Nanobody recognition of a putative tick fatty acyl-CoA reductase

The target was the putative fatty acyl-CoA reductase CG5065 of Ixodes scapularis, possibly a single domain of that protein.

Target sequence: MAGEIDMLILQAVPRNVKYSKVQRFYQDEVIFITGATGFLGKALLEKLLRSCPGIERIYLLIRPKRDFSPTRRLELLLRSACFERLRQECPSSLNKLVVVDGDIREEKLGLKSGDYERLASDVSMVFHTAADVRFNQSLRNAVKINMEGTKHVLDLCHHIKKMKAVVHVSTAFAHSDLDALEERVYPSTVKPDDIISLTK

Starting nanobody sequence: QVQLQESGGGLVQSGGSLRLSCAASRNILFFKIMGWYRQAPGNQRELVASINRLGTTNYVDSVKGRFTISRDIAENTVYLQMNSLNPEDTAVYYCKGHERPRGKDYDYWGKGTQVTVSS

Predicted complex (target, then binder):
Amino acid sequence: MAGEIDMLILQAVPRNVKYSKVQRFYQDEVIFITGATGFLGKALLEKLLRSCPGIERIYLLIRPKRDFSPTRRLELLLRSACFERLRQECPSSLNKLVVVDGDIREEKLGLKSGDYERLASDVSMVFHTAADVRFNQSLRNAVKINMEGTKHVLDLCHHIKKMKAVVHVSTAFAHSDLDALEERVYPSTVKPDDIISLTK
Amino acid sequence: QVQLQESGGGLVQSGGSLRLSCAASRNILFFKIMGWYRQAPGNQRELVASINRLGTTNYVDSVKGRFTISRDIAENTVYLQMNSLNPEDTAVYYCKGHERPRGKDYDYWGKGTQVTVSS
Repeated sequence: MAGEIDMLILQAVPRNVKYSKVQRFYQDEVIFITGATGFLGKALLEKLLRSCPGIERIYLLIRPKRDFSPTRRLELLLRSACFERLRQECPSSLNKLVVVDGDIREEKLGLKSGDYERLASDVSMVFHTAADVRFNQSLRNAVKINMEGTKHVLDLCHHIKKMKAVVHVSTAFAHSDLDALEERVYPSTVKPDDIISLTK
Repeated sequence: QVQLQESGGGLVQSGGSLRLSCAASRNILFFKIMGWYRQAPGNQRELVASINRLGTTNYVDSVKGRFTISRDIAENTVYLQMNSLNPEDTAVYYCKGHERPRGKDYDYWGKGTQVTVSS
């Protein structure tokens, strides 16, 4: 899992960039992450904050759940064991996190228009992680939900004015959680030519 | 284009209470930190209370235990509950939002609301 997260962070960086320059690639950048409360998403978030301290801000798409507001859900996530090292070593980095109340399943991510517009103007990097799928859902329904969510994220990416990179997070571990799902290789970019041009 | 509008000021007798509101024209979580400041005649504007994105609060010593900063994220509003007011609390109270997008500092101020505490 740690090596997979490192690969995702490096996947946004042009291949000819030395490791010592990876942190500079993220310097002063604004990132948007979907699925940050999920297994892969929380590990990605922790590693980005700890390994790339020059990141300006990270927007997190979090929907409310029954008794918990999106802000409360983030608070609970940050108390978990996954973030223990970050809390001890770099507690101030947690203030870079900005929850936006929304839902991957809805048009425009369910965001208020002002929030959507702010993301489109601020964000330069997008990490889209697959939605958690419960074992009690059919494979067809799980695939449909993830495809619709990816479409909504791609729609936002088309409105982002300063796009540098889009990473679609998918692993073999996610497939084992679904049992019957066969992985399709997702593109790491929405507009590769545009993204490659901006990162050169 | 970001607007902050204070309300809830007024005249109150010593020992009384007031609740100030600061309504923002957009998502208050976009600010790195928000707070209340006050300025009495002849004095510099001073911080009273602040709240960051995570909900961590800070207070100047003179108001600890008497004032409470809070917020309603859904309504994009920050509050200052002021209890046990005394004449020294008389001032114009200002709402401030601070953000630092891409390394550049932006401060946004409301127009202020007068709080007057009579003895």

The site centred on target strands bearing Arg57, Tyr59 and Val98. Around them lay helical residues, including Leu94, Asn95, Asp115, Arg118 and Asp122, and the loop residues Glu56 and Lys162. Numbering is sequential along each chain and follows no antibody scheme.

All structures were modelled, and every verdict on binding is a prediction drawn from those models, with nothing measured. Each step was compared with the baseline, the best design up to that point.

Step 1. The binder substitutions L29Y, K32Y and N52T together ranked far worse. In the baseline, Leu29 of CDR1 had grazed target Thr71, Val98 and Val99, while Lys32 had brushed target Asn95 and Asn52 of CDR2 had rested against it. The variant could not be placed reliably. Two new aromatic rings may have crowded the interface, but no single change could be blamed.

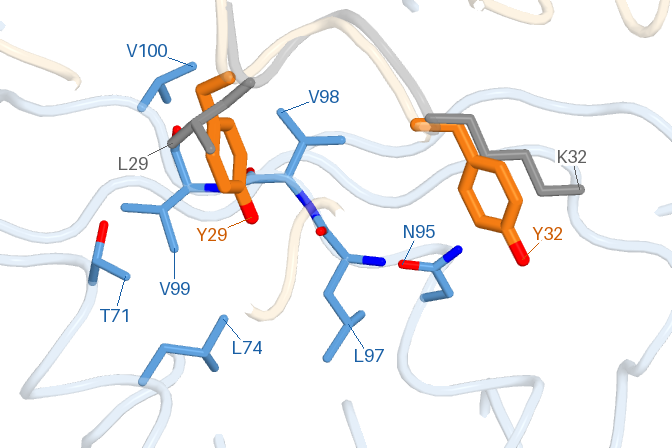
L29Y and K32Y, overlaid on the baseline pose near target Thr71, Asn95 and Val98, with old side chains gray, new ones orange and target residues blue. Each close-up shows one of several predicted models, with close polar atoms joined by dashes; the text follows the consensus of the predictions, so the two can differ.

Step 2. F30N, in CDR1, also ranked far worse. The binder's Phe30 had lain against target Tyr59, Val98, Asp115 and Arg118, and with asparagine the model found no dependable pose. A small polar amide probably could not replace the ring's broad nonpolar face.

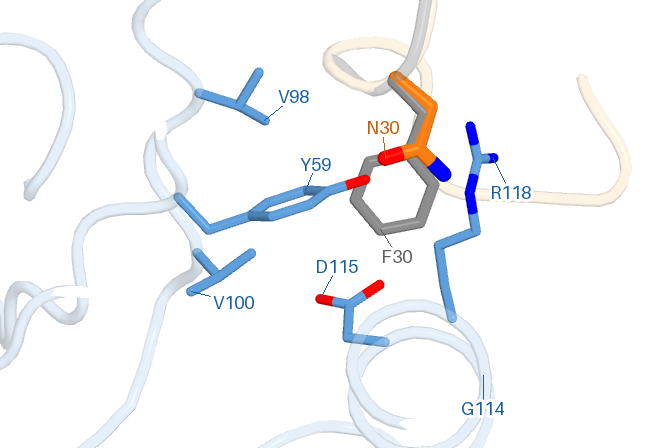
F30N, overlaid on the baseline pose near target Tyr59, Val98, Asp115 and Arg118.

Step 3. With R100G in CDR3, the design ranked worse and its placement became uncertain. Binder Arg100 had only skimmed target Glu56 and Arg57, so direct contacts explained little. Glycine may have loosened the loop or forfeited a longer-range attraction to Glu56.

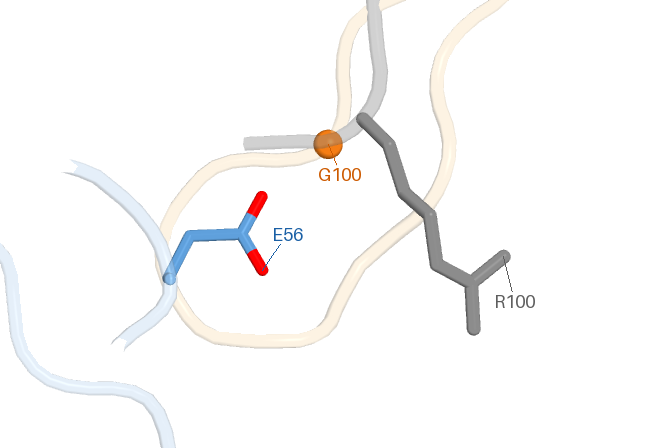
R100G beside target Glu56.

Step 4. F30L ranked far worse. Leucine kept the position hydrophobic, yet no convincing complex formed in the model. The patch around target Tyr59 and Val98 seemed to need more than a nonpolar side chain.

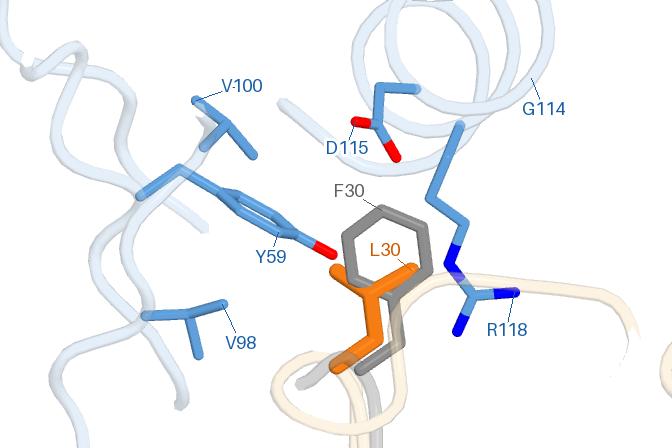
F30L among target Tyr59, Val98, Asp115 and Arg118.

Step 5. F30V likewise ranked far worse and left the pose in doubt. Short, branched valine presumably could not span the distance from target Tyr59 to Arg118 as the ring had.

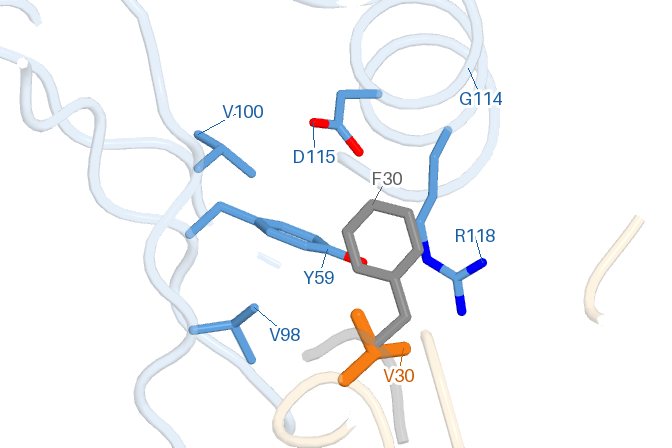
F30V among target Tyr59, Val98, Asp115 and Arg118.

Step 6. The CDR3 substitution R102K ranked about the same, and the baseline stood. Binder Arg102 had formed a salt bridge with target Glu29 and hydrogen bonds to Glu56 and the Asp122 backbone, while lying near the like charge of Lys162. Lysine kept only that unfavorable proximity, which suggested that the lost bonds had contributed little overall.

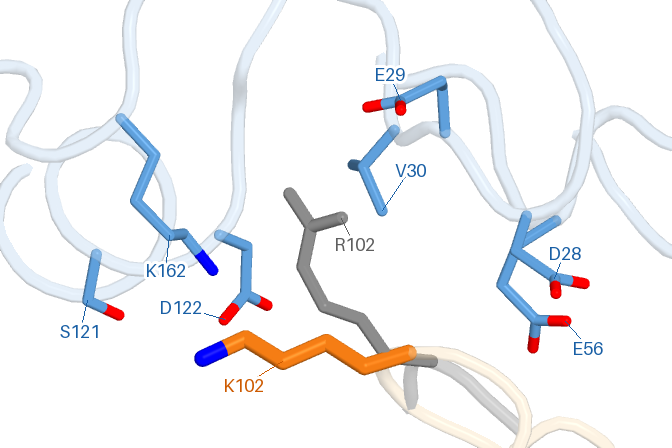
R102K near target Glu29, Glu56, Asp122 and Lys162.

Step 7. F30S produced a design that ranked far worse and had no trustworthy pose. Serine's small hydroxyl side chain would have left most of the surface at target Tyr59 and Val98 uncovered.

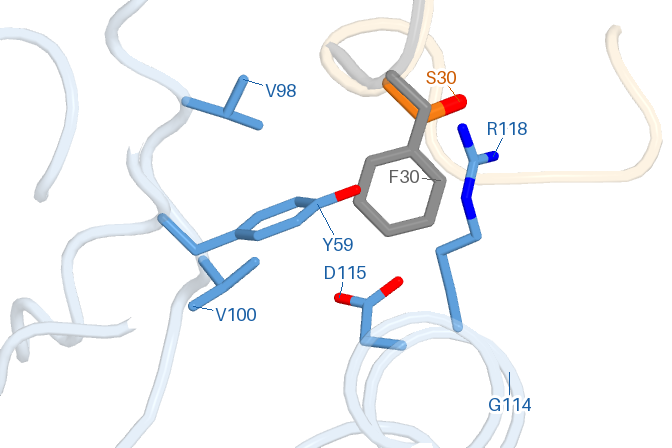
F30S, overlaid on the baseline pose near target Tyr59, Val98 and Arg118.

Step 8. F30M, too, ranked far worse, again without a settled pose. Methionine approaches phenylalanine in size but is flexible, so the result pointed to a need for a flat, rigid ring against target Tyr59 and Arg118.

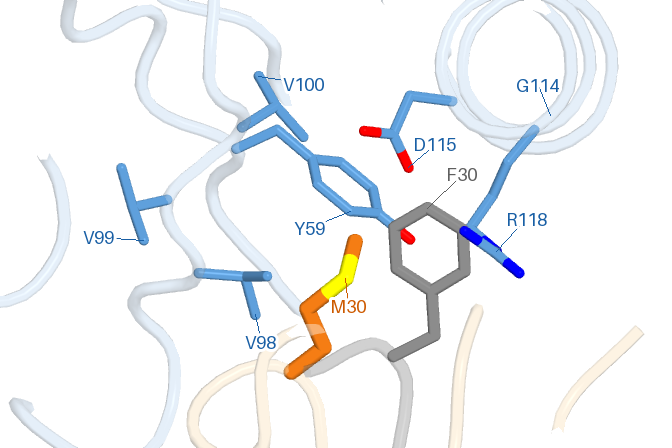
F30M among target Tyr59, Val98, Asp115 and Arg118.

Step 9. R26Q, in CDR1, ranked better and was carried forward. Binder Arg26 had placed its positive charge near target Arg118, whereas neutral glutamine hydrogen-bonded to that residue, apparently turning repulsion into attraction. Elsewhere, target Arg57 gained a hydrogen bond from the binder's Phe30 backbone and a salt bridge with its Glu99, and binder Arg102 settled against Lys162.

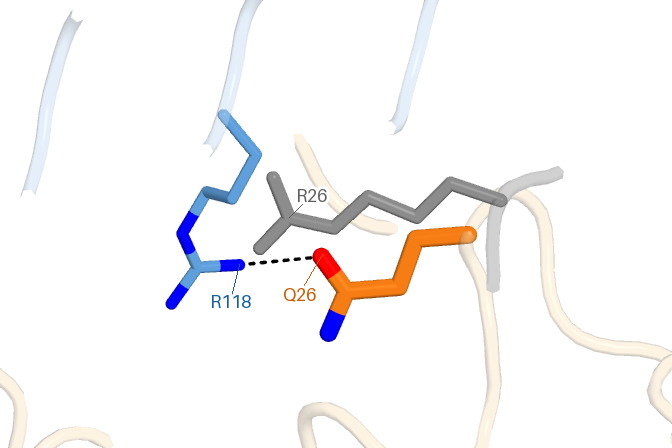
R26Q beside target Arg118.

Step 10. R100K ranked about level with the new baseline and was not kept. Lysine touched target Glu56 lightly, as arginine had, but no longer reached Arg57, and the Phe30 backbone bond to Arg57 lapsed. Unlike glycine, lysine retained length and positive charge, which may have been enough.

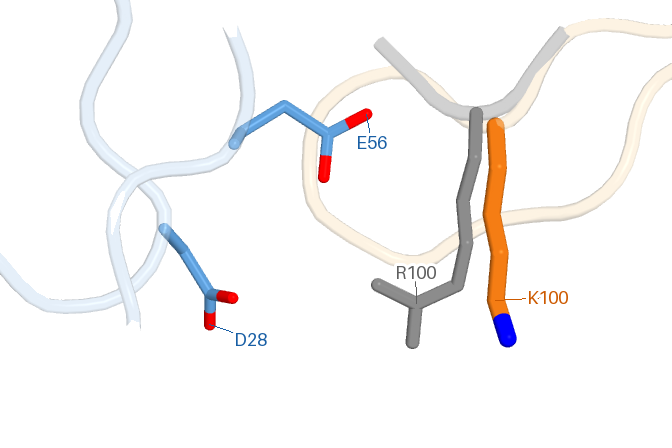
R100K near target Asp28 and Glu56.

Step 11. R102V ranked better and joined R26Q in the baseline. Valine gave up arginine's bonds to target Glu29 and Asp122 and only brushed Lys162. The backbone of binder Arg100 gained a hydrogen bond to target Arg57, while Phe30 and Glu99 lost their polar links to it. Relief of repulsion with Lys162, which lysine had not provided, may have helped, as may the rearranged contacts.

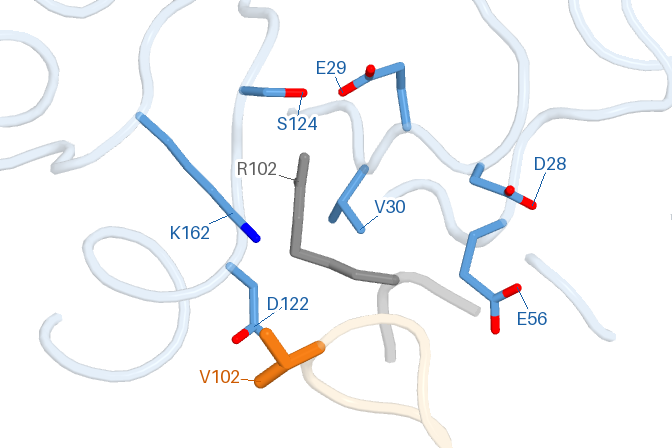
R102V near target Glu29, Glu56, Asp122 and Lys162.

Step 12. Combining L29R and F30L in CDR1 with R53I in CDR2 gave a design that ranked far worse and could not be placed with confidence. Binder Arg53, though close to the like charge of target Arg57, had hydrogen-bonded to Asn95 and leaned on Val98; Leu29 had made only glancing contacts. F30L alone had been similarly damaging, so the other substitutions could not be judged.

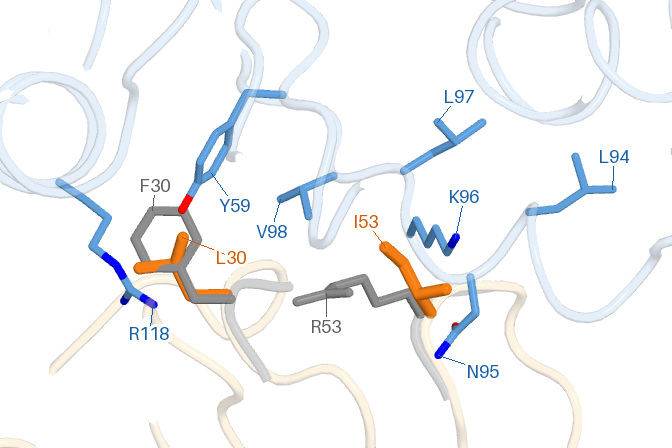
R53I and F30L, overlaid on the baseline pose near target Tyr59, Asn95 and Val98.

Step 13. F30L, made alone on the current baseline, ranked far worse once more, with no reliable pose. The gains at binder positions 26 and 102 evidently did not offset losing the ring from target Tyr59 and Val98.

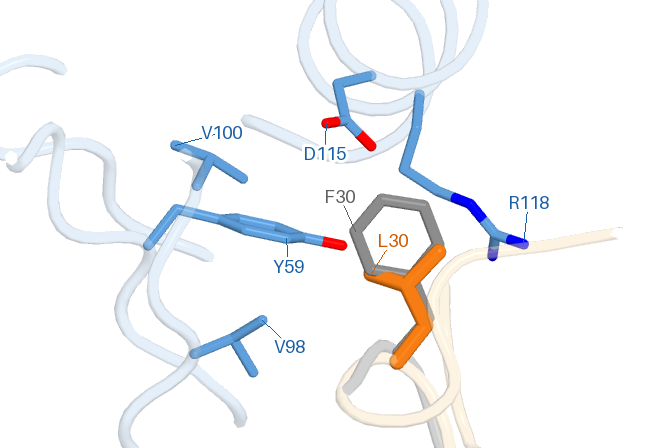
F30L near target Tyr59, Val98 and Arg118.

Step 14. On the same baseline, F30V ranked far worse and the pose was again unresolved. The dependence on Phe30 thus appeared to hold in both backgrounds.

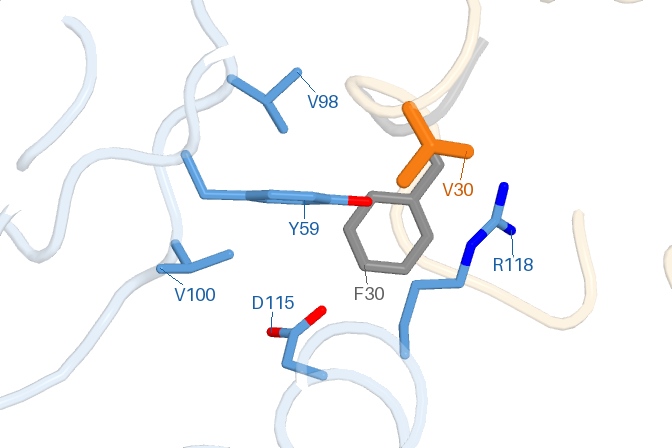
F30V near target Tyr59, Val98 and Arg118.

Step 15. R100N ranked far worse, leaving no credible pose. In this baseline, binder Arg100 lay against target Glu56 and formed a salt bridge with it, while its backbone bonded to Arg57. Short, neutral asparagine could not form that bridge. Together with the glycine and lysine results, this implied a preference for a long cationic side chain.

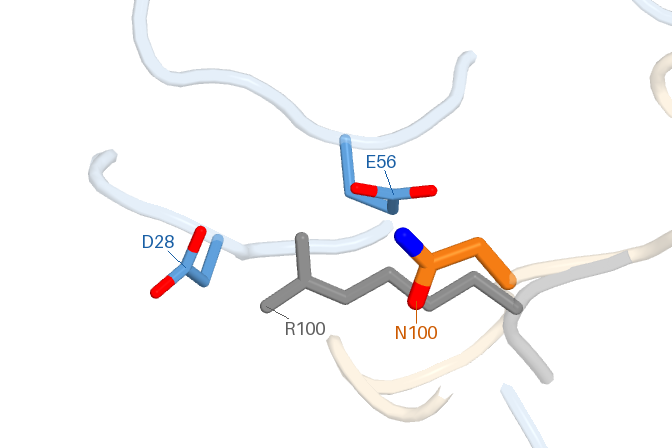
R100N, overlaid on the baseline pose near target Asp28 and Glu56.

Step 16. K32N, P101L and V102R together ranked better, and all were carried forward. Binder Asn32 kept the backbone hydrogen bond that Lys32 had made to target Asn95. Pro101 had only skirted target Arg57, Arg118 and Asp122, whereas Leu101 rested on Asp122 and bonded to Glu56 through its backbone, which, unlike proline's, can donate a hydrogen bond. The restored Arg102 bonded to Glu56 and the Asp122 backbone and again lay against Lys162, so that like charge was tolerable here. Binder Phe30 and Glu99 regained their links to Arg57, although Arg100 lost its salt bridge to Glu56. Better seating of CDR3 was a plausible cause, but no substitution could be credited alone.

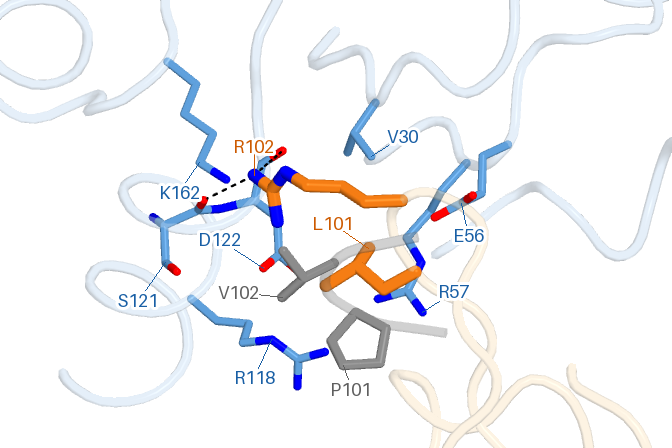
V102R and P101L near target Glu56, Arg57, Asp122 and Lys162.

Step 17. The set N32Y, L54R and L101W ranked worse. Binder Tyr32 lay against target Asn95 in place of the earlier backbone bond. In CDR2, Leu54 had nestled against target Leu94 and Asn95; arginine kept the Leu94 contact, formed a salt bridge with Glu75 and bonded to the Leu94 and Leu97 backbones. Trp101 spread over target Val30, Glu56, Arg57 and Asp122 but lacked leucine's backbone bond to Glu56. Binder Gly103 also lost its bond to Glu56, and Glu99 its packing against Arg57. The lost backbone bonds may have outweighed the new contacts, though the substitutions' effects could not be separated.

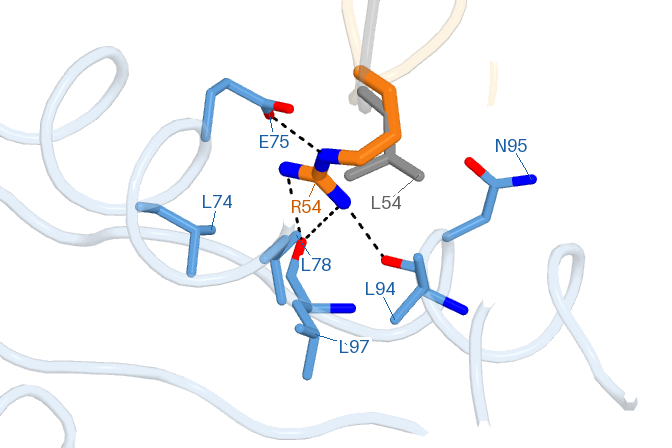
L54R near target Glu75, Leu94, Asn95 and Leu97.

Step 18. L54W by itself ranked worse. Tryptophan kept leucine's contacts, reached target Leu78 and hydrogen-bonded to Asn95 and the Leu94 backbone. However, binder Asn32 and Arg53 lost their backbone bonds to Asn95, and Asn52 no longer rested on it. The bulky indole seemed to gain its contacts at its neighbours' expense.

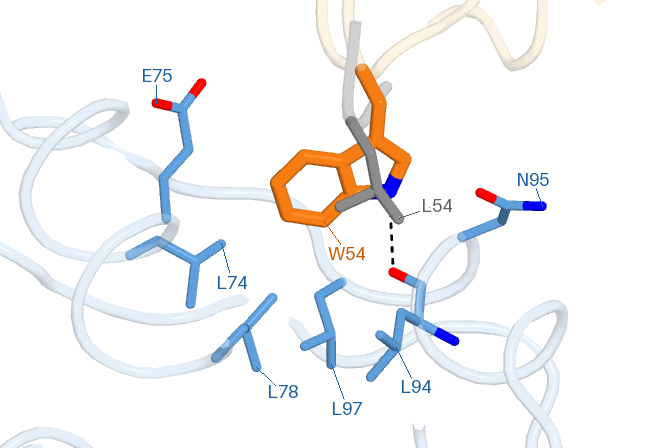
L54W near target Leu78, Leu94 and Asn95.

The best design was that of step 16, which differed from the start by R26Q, K32N and P101L. It ranked far better than the starting nanobody, and its interface was predicted with confidence.

Final nanobody sequence: QVQLQESGGGLVQSGGSLRLSCAASQNILFFNIMGWYRQAPGNQRELVASINRLGTTNYVDSVKGRFTISRDIAENTVYLQMNSLNPEDTAVYYCKGHERLRGKDYDYWGKGTQVTVSS

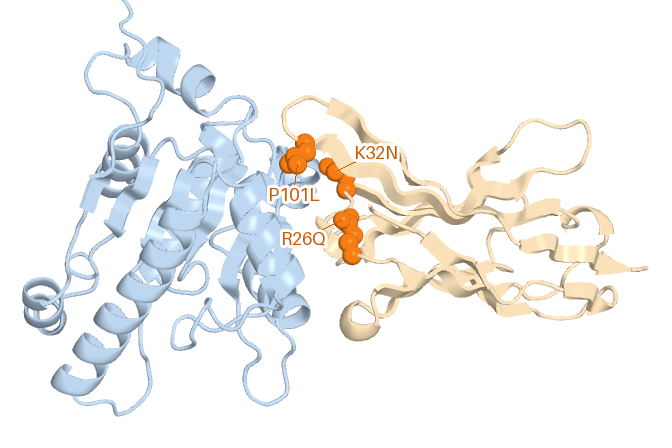
The whole final complex, with the target pale blue, the binder pale orange and side chains that differ from the start as orange spheres.

Above all, the predictions favored phenylalanine at binder position 30, against target Tyr59, Val98, Asp115 and Arg118; no polar or aliphatic replacement tried could stand in for it. They preferred neutral, hydrogen-bonding glutamine to arginine at position 26, facing Arg118, and a long positive side chain at position 100, near Glu56. Binder Glu99 paired with target Arg57 and Arg118, although it was never varied. Leucine at 101, with its backbone bonded to Glu56, and asparagine at 32 were favored only as part of a combination, while position 102 accepted valine or arginine depending on context. Around target Asn95, the models favored leaving the contacts of binder residues 32, 52 and 53 intact, with leucine at 54. The changes to avoid were loss of the Phe30 ring, a short neutral residue at 100, a positive charge at 26, and added bulk that displaced backbone hydrogen bonds.